Biochemist: The target is small ribosomal subunit protein uS8 from the Patescibacteria group: MSLSDPLGDMIARIKNGYMARKIDVEIPYSGVKEALALVLKRYKYVGEVATNESKRKFTIKLLYNQSKPAITEISRISKPGLRQYAGIRDLGKFQSGLGFLILSTPKGIKTHIEAKKEKVGGELICRIW

The starting binder is a nanobody, numbered sequentially rather than by an antibody scheme: QVQLVESGGGLVQAGGSLRLSCAASGFTSRIPGMAWYRQAPGKEREWVAAIILAPGIKRYADSVKGRFTISRDNAKNTVYLQMNSLKPEDTAVYYCNVKAKVGPNKYKDYWGQGTQVTVSA

Structure prediction before any mutation:
Amino acid sequence: MSLSDPLGDMIARIKNGYMARKIDVEIPYSGVKEALALVLKRYKYVGEVATNESKRKFTIKLLYNQSKPAITEISRISKPGLRQYAGIRDLGKFQSGLGFLILSTPKGIKTHIEAKKEKVGGELICRIW
Amino acid sequence: QVQLVESGGGLVQAGGSLRLSCAASGFTSRIPGMAWYRQAPGKEREWVAAIILAPGIKRYADSVKGRFTISRDNAKNTVYLQMNSLKPEDTAVYYCNVKAKVGPNKYKDYWGQGTQVTVSA
């Protein structure tokens, strides 16, 4: 089994979980995946993030408001076959509209707004709204 | 034709209030949500607030949280930005933004012409 895009796999599991109206989804653990989940929780796109003590998996509670998923759209930007980056100067030009671009930066997983404030660029993970 | 019209801007003293509105028309598909941005002179455009119209999820930038409230008219494609406790730092041109579906899993961003908000000391 080759998992060439672990963040893409996580995004797909969350997206599929919402489409199936699940209460939660299980994600194979990694530090970067947990960091992404915590950003999603901070912006109320998902609920509680629970990591078991063995750190093999973690669970993300999905949120629904009036029976509607808290995430309207989430899509992968940078892929193993086509990496996409944004420098500090690029961050001010992003027009994500209803939500955020999420980046992997030297200071951690950040929204484009947080990354601009902290003056870091990075790899574009996904857009979400 | 697709149209976004902002209104409600003006000159107000610090501590005052303004209510902006954004009316969307000419869209052939349901609009999933609307957002507000602002641009001060010499600064880049920054996100202020957004609402996902069904189910009405609201999000705010940290700089305006607790002072600004986004809301909608359920009968129309119109959203409002109630701006309270205004500060000179809130001076900017305010733009509304809509994502509209233009194909399978494809959305386009539309922008209004903006409305000026000026907060005097």

Where do they meet?

Structural biologist: All structures and binding effects here are computed, not measured. The site centers on target loop Q95 to G99 and strand residues F100 and W129. Binder A50 and I52 rest against target L98, while binder P32, K99 and Y107 gather around target W129. CDR2 also reaches target N65, K68 and A70.

Biochemist: What does the first step, A54G in CDR2, do?

Structural biologist: It is predicted to strengthen binding and becomes the running best. Alanine leans on target K68, whereas glycine makes a backbone hydrogen bond to target N65, perhaps through its greater flexibility. The pose shifts: binder R30, P32 and I52 gain contacts with target P69, T72 and F100, respectively, while binder W47 leaves target I113.

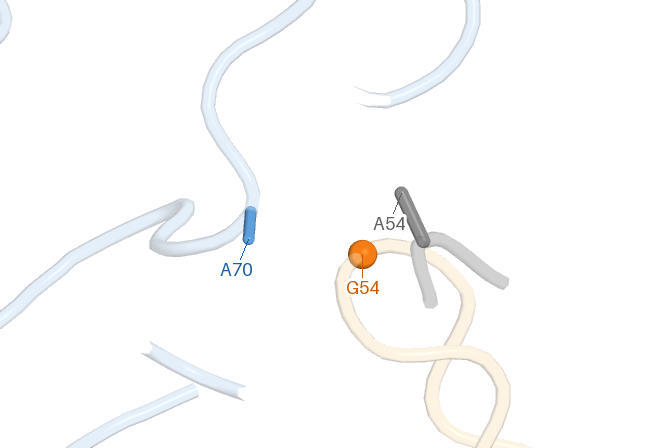
A54G near target A70, with the old binder laid onto the new pose; the old side chain is gray, the new residue orange and the target blue. Only one of the repeated predictions is pictured each time, with dashes for its possible hydrogen bonds; only those that persist from model to model count as bonds in the text.

Biochemist: And R59W, also in CDR2?

Structural biologist: Predicted binding weakens sharply, so arginine stays. In the running best, it hydrogen-bonds to the target's G97 backbone and lies against target F100 and I113. The tryptophan variant cannot be placed reliably. A rigid ring probably cannot reproduce arginine's flexible stem and polar tip.

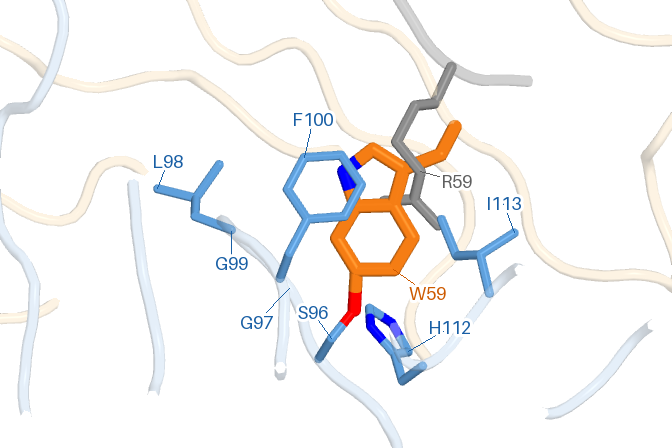
R59W beside target S96 to F100, H112 and I113.

Biochemist: What about P32F, G54H, P55T and Y107I together?

Structural biologist: The set is predicted to weaken binding and is dropped. In a shifted pose, binder F32 and I107 both keep target W129 but lose target T72 and E73, respectively. Binder H54 and T55 form backbone hydrogen bonds to target K68 and N65, while proline's contacts with target K44 and Y45 disappear. No single substitution can take the blame.

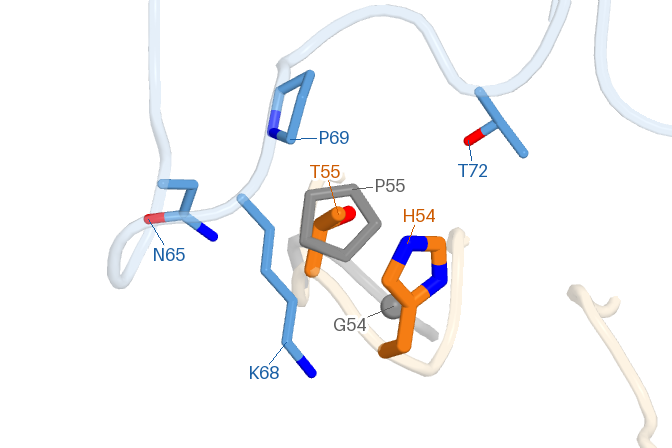
P55T and G54H near target N65, K68, P69 and T72, with the old binder laid onto the new pose.

Biochemist: How do G56N, I57L, V102I and Y107F fare?

Structural biologist: Together they are predicted to strengthen binding, and all four join the running best. In CDR2, N56 grazes target N65, and L57 keeps isoleucine's contacts with target Y43 and F100. In CDR3, position 102 still has no lasting partner, while F107 stays against target E73 and W129 without tyrosine's hydrogen bond to that glutamate. These contacts don't explain the gain or single out its source.

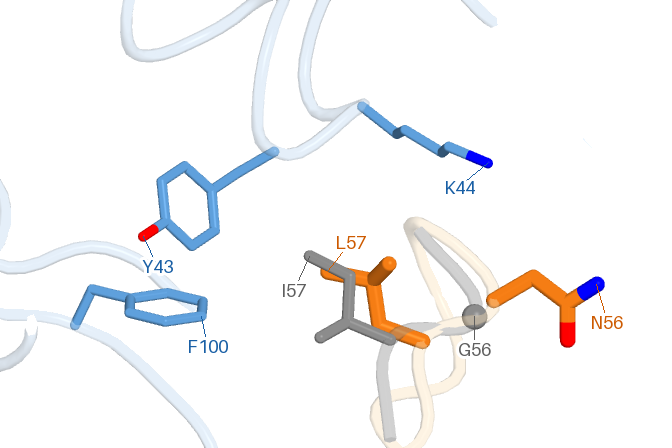
I57L and G56N with target Y43, K44 and F100.

Biochemist: What happens with R30E, G54A, R59L and F107L?

Structural biologist: Binding is predicted to weaken greatly, and none is kept. No dependable pose emerges. Beforehand, binder R30, G54 and R59 hydrogen-bond to target P69, N65 and G97, and binder F107 meets target W129. Removing both arginines could cost their bonds to the target backbone, but this step cannot separate the effects.

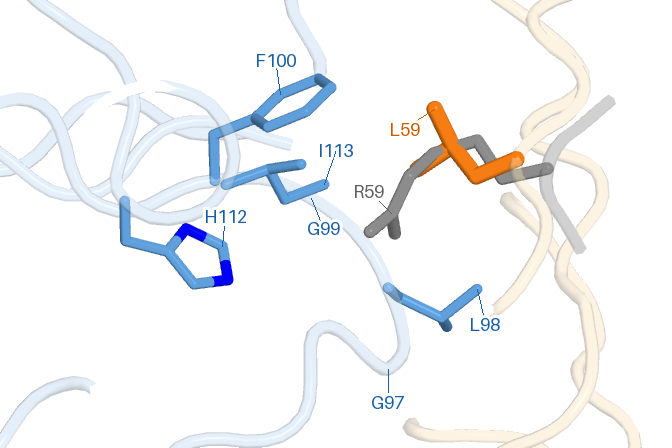
R59L beside target G97 to F100, H112 and I113.

Biochemist: And N105G in CDR3?

Structural biologist: Predicted binding is essentially unchanged, so N105 stays. Neither residue holds a steady target contact in this comparison, which may be why the side chain matters little.

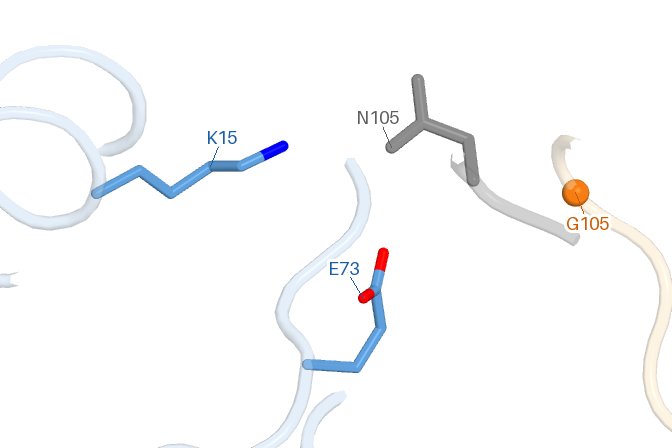
N105G with target K15 and E73.

Biochemist: What does M34P do in CDR1?

Structural biologist: It is predicted to weaken binding, and methionine remains. Both residues only brush target L98, and binder K99 even gains a contact there, so contacts don't account for the loss. Proline might distort the backbone supporting CDR1.

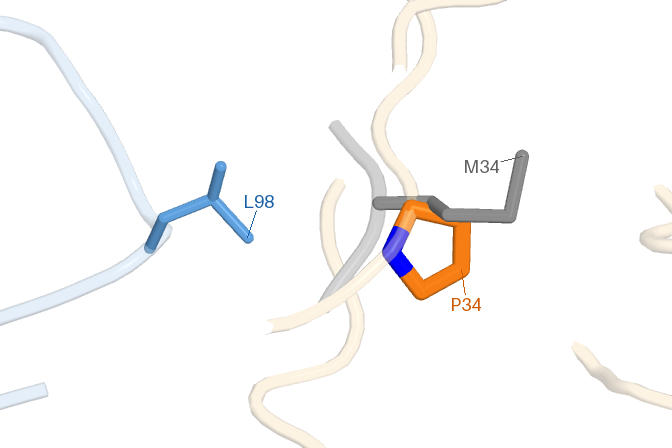
M34P near target L98.

Biochemist: And next door, A35V?

Structural biologist: There is no appreciable change in predicted binding, so alanine stays. Either side chain sits against target L98. Binder W47 gains a hydrogen bond to the target's G97 backbone as binder Y37 loses one to the target's Q95 backbone, suggesting rearrangements that cancel out.

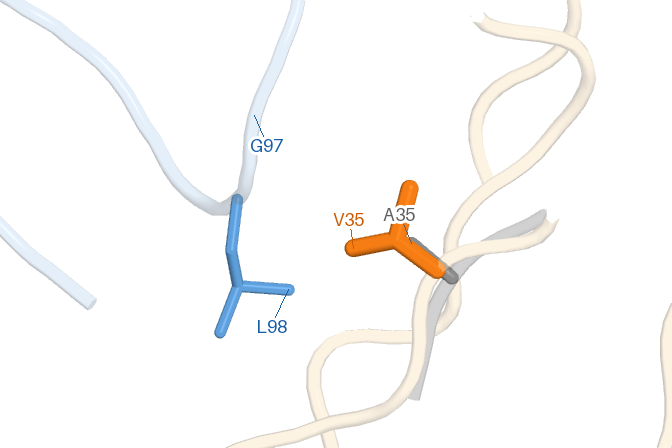
A35V beside target G97 and L98.

Biochemist: How about A100V in CDR3?

Structural biologist: Binding is predicted to stay about level, and the substitution is not carried forward. Neither alanine nor valine consistently touches the target, so the extra hydrophobic bulk apparently finds no partner.

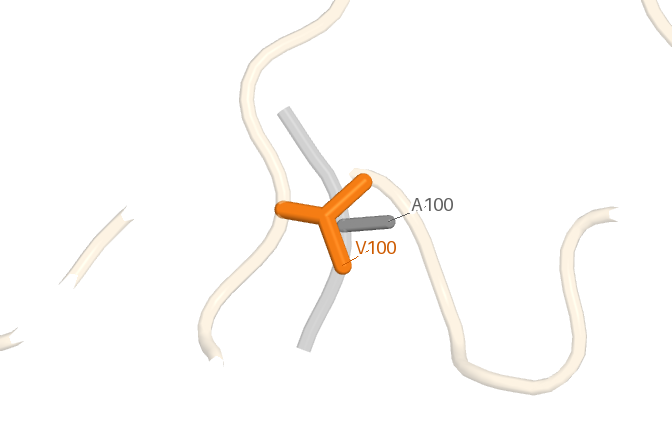
A100V, with no target residue close enough to draw.

Biochemist: What about G54Y?

Structural biologist: That is predicted to weaken binding severely, so glycine remains. Its backbone bonds to target N65, whereas the tyrosine variant has no trustworthy pose. The ring may crowd the target loop, or CDR2 may need a bend that glycine adopts more easily.

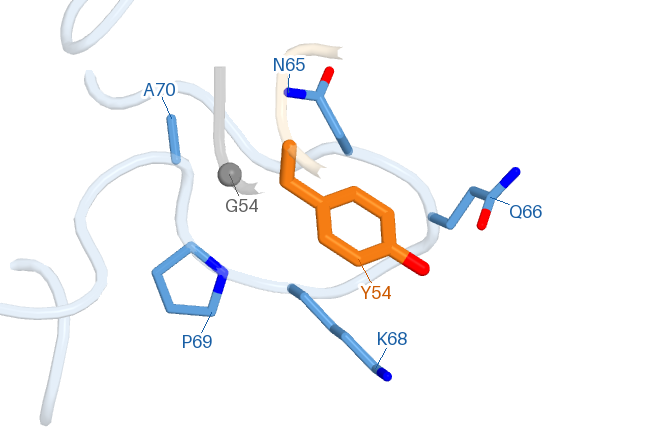
G54Y laid onto the earlier design's pose, near target N65, Q66 and K68 to A70.

Biochemist: And L57V in CDR2?

Structural biologist: Predicted binding weakens, and leucine is retained. Valine touches target K44 in place of target Y43 and F100. Both leucine and isoleucine reach that aromatic pair, so valine is probably too short.

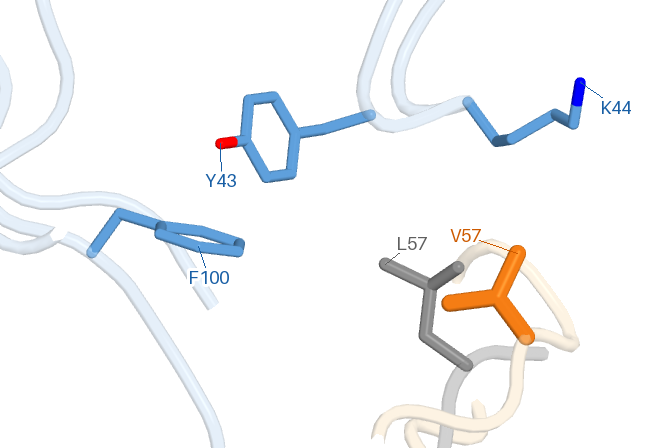
L57V with target Y43, K44 and F100.

Biochemist: What does P55T do alone?

Structural biologist: It is predicted to weaken binding substantially, leaving the running best unchanged. Threonine keeps proline's contacts with target K44 and Y45 and adds target A70, although binder Y37 loses its hydrogen bond to the target's Q95 backbone. The local contacts hardly explain so large a loss. Proline's ring may hold CDR2 in a useful shape.

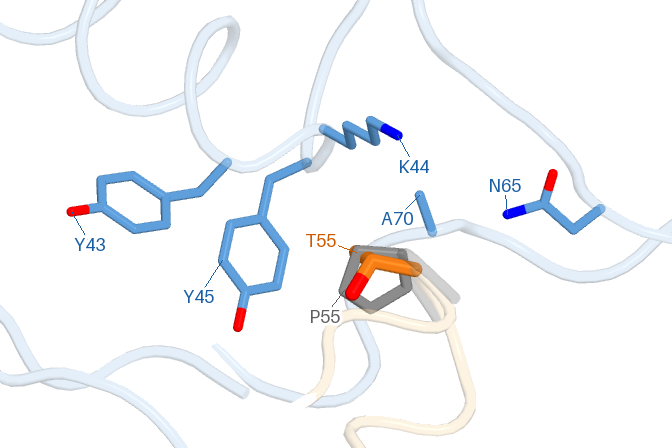
P55T among target Y43, K44, Y45, N65 and A70.

Biochemist: And G54A by itself?

Structural biologist: Restoring alanine is predicted to weaken binding greatly, so glycine stays. The pose that bonds binder G54 to target N65 gives way to an uncertain placement. Alanine is accommodated in the starting design, but the shifted arrangement seems to depend on glycine's small size or backbone freedom.

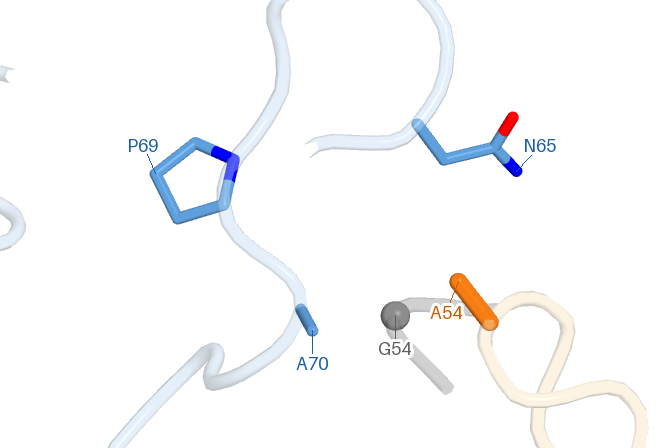
G54A near target N65, P69 and A70.

Biochemist: What of A35V, G54L, K99S and F107W combined?

Structural biologist: Predicted binding is far weaker, and all four are discarded. The variant has no reliable pose to inspect. The substitutions affect binder A35 against target L98, binder G54 at target N65, and binder K99 and F107 on target W129. Losing glycine is a plausible cause given the single substitutions, but it is not isolated here.

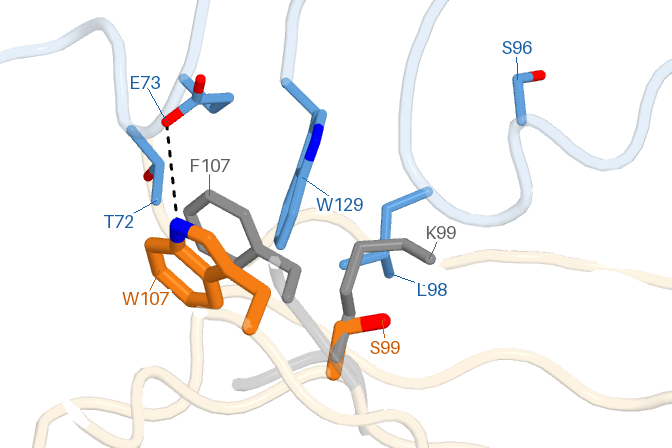
F107W and K99S with target T72, E73, S96, L98 and W129.

Biochemist: How does P32I in CDR1 fare?

Structural biologist: It is predicted to strengthen binding and enters the running best. Isoleucine meets target T72 and W129 just as proline does, while binder A50 loses contact with target G97. With no new partner to explain the gain, a closer hydrophobic fit or a freer backbone is only an inference.

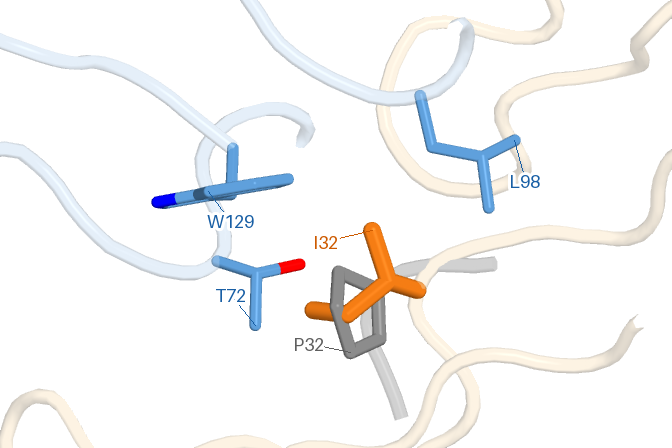
P32I beside target T72, L98 and W129.

Biochemist: Which design is best overall?

Structural biologist: The one carrying P32I, A54G, G56N, I57L, V102I and Y107F: QVQLVESGGGLVQAGGSLRLSCAASGFTSRIIGMAWYRQAPGKEREWVAAIILGPNLKRYADSVKGRFTISRDNAKNTVYLQMNSLKPEDTAVYYCNVKAKIGPNKFKDYWGQGTQVTVSA

It is predicted to bind far more strongly than the start, with moderate confidence in the modelled interface.

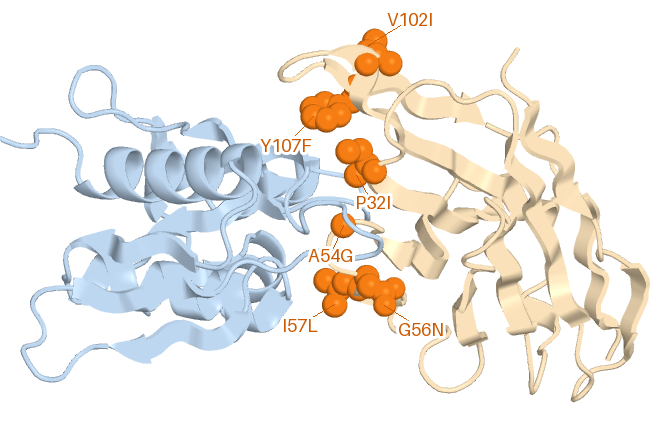
The final complex, with the target pale blue, the binder pale orange and side chains that differ from the start as orange spheres.

Biochemist: What does this target want from a binder?

Structural biologist: The predictions favor hydrophobic cover for its aromatic and aliphatic residues. Binder I32 suits target T72 and W129, with binder K99 and F107 also against that tryptophan, though neither is varied alone. Binder A35 and I52 cover target L98, and binder position 57 needs a leucine-sized side chain to reach target Y43 and F100.

They also favor glycine followed by proline at binder positions 54 and 55, and arginine at 59, bonded to the target's G97 backbone. In the final model, binder R30 hydrogen-bonds to target P69 and T72, and binder K101 forms a salt bridge with target E73, though their separate contributions are unknown.

On the binder, the predictions argue against any of the side chains tried in place of G54, and against threonine at 55, valine at 57, tryptophan at 59 and proline at 34.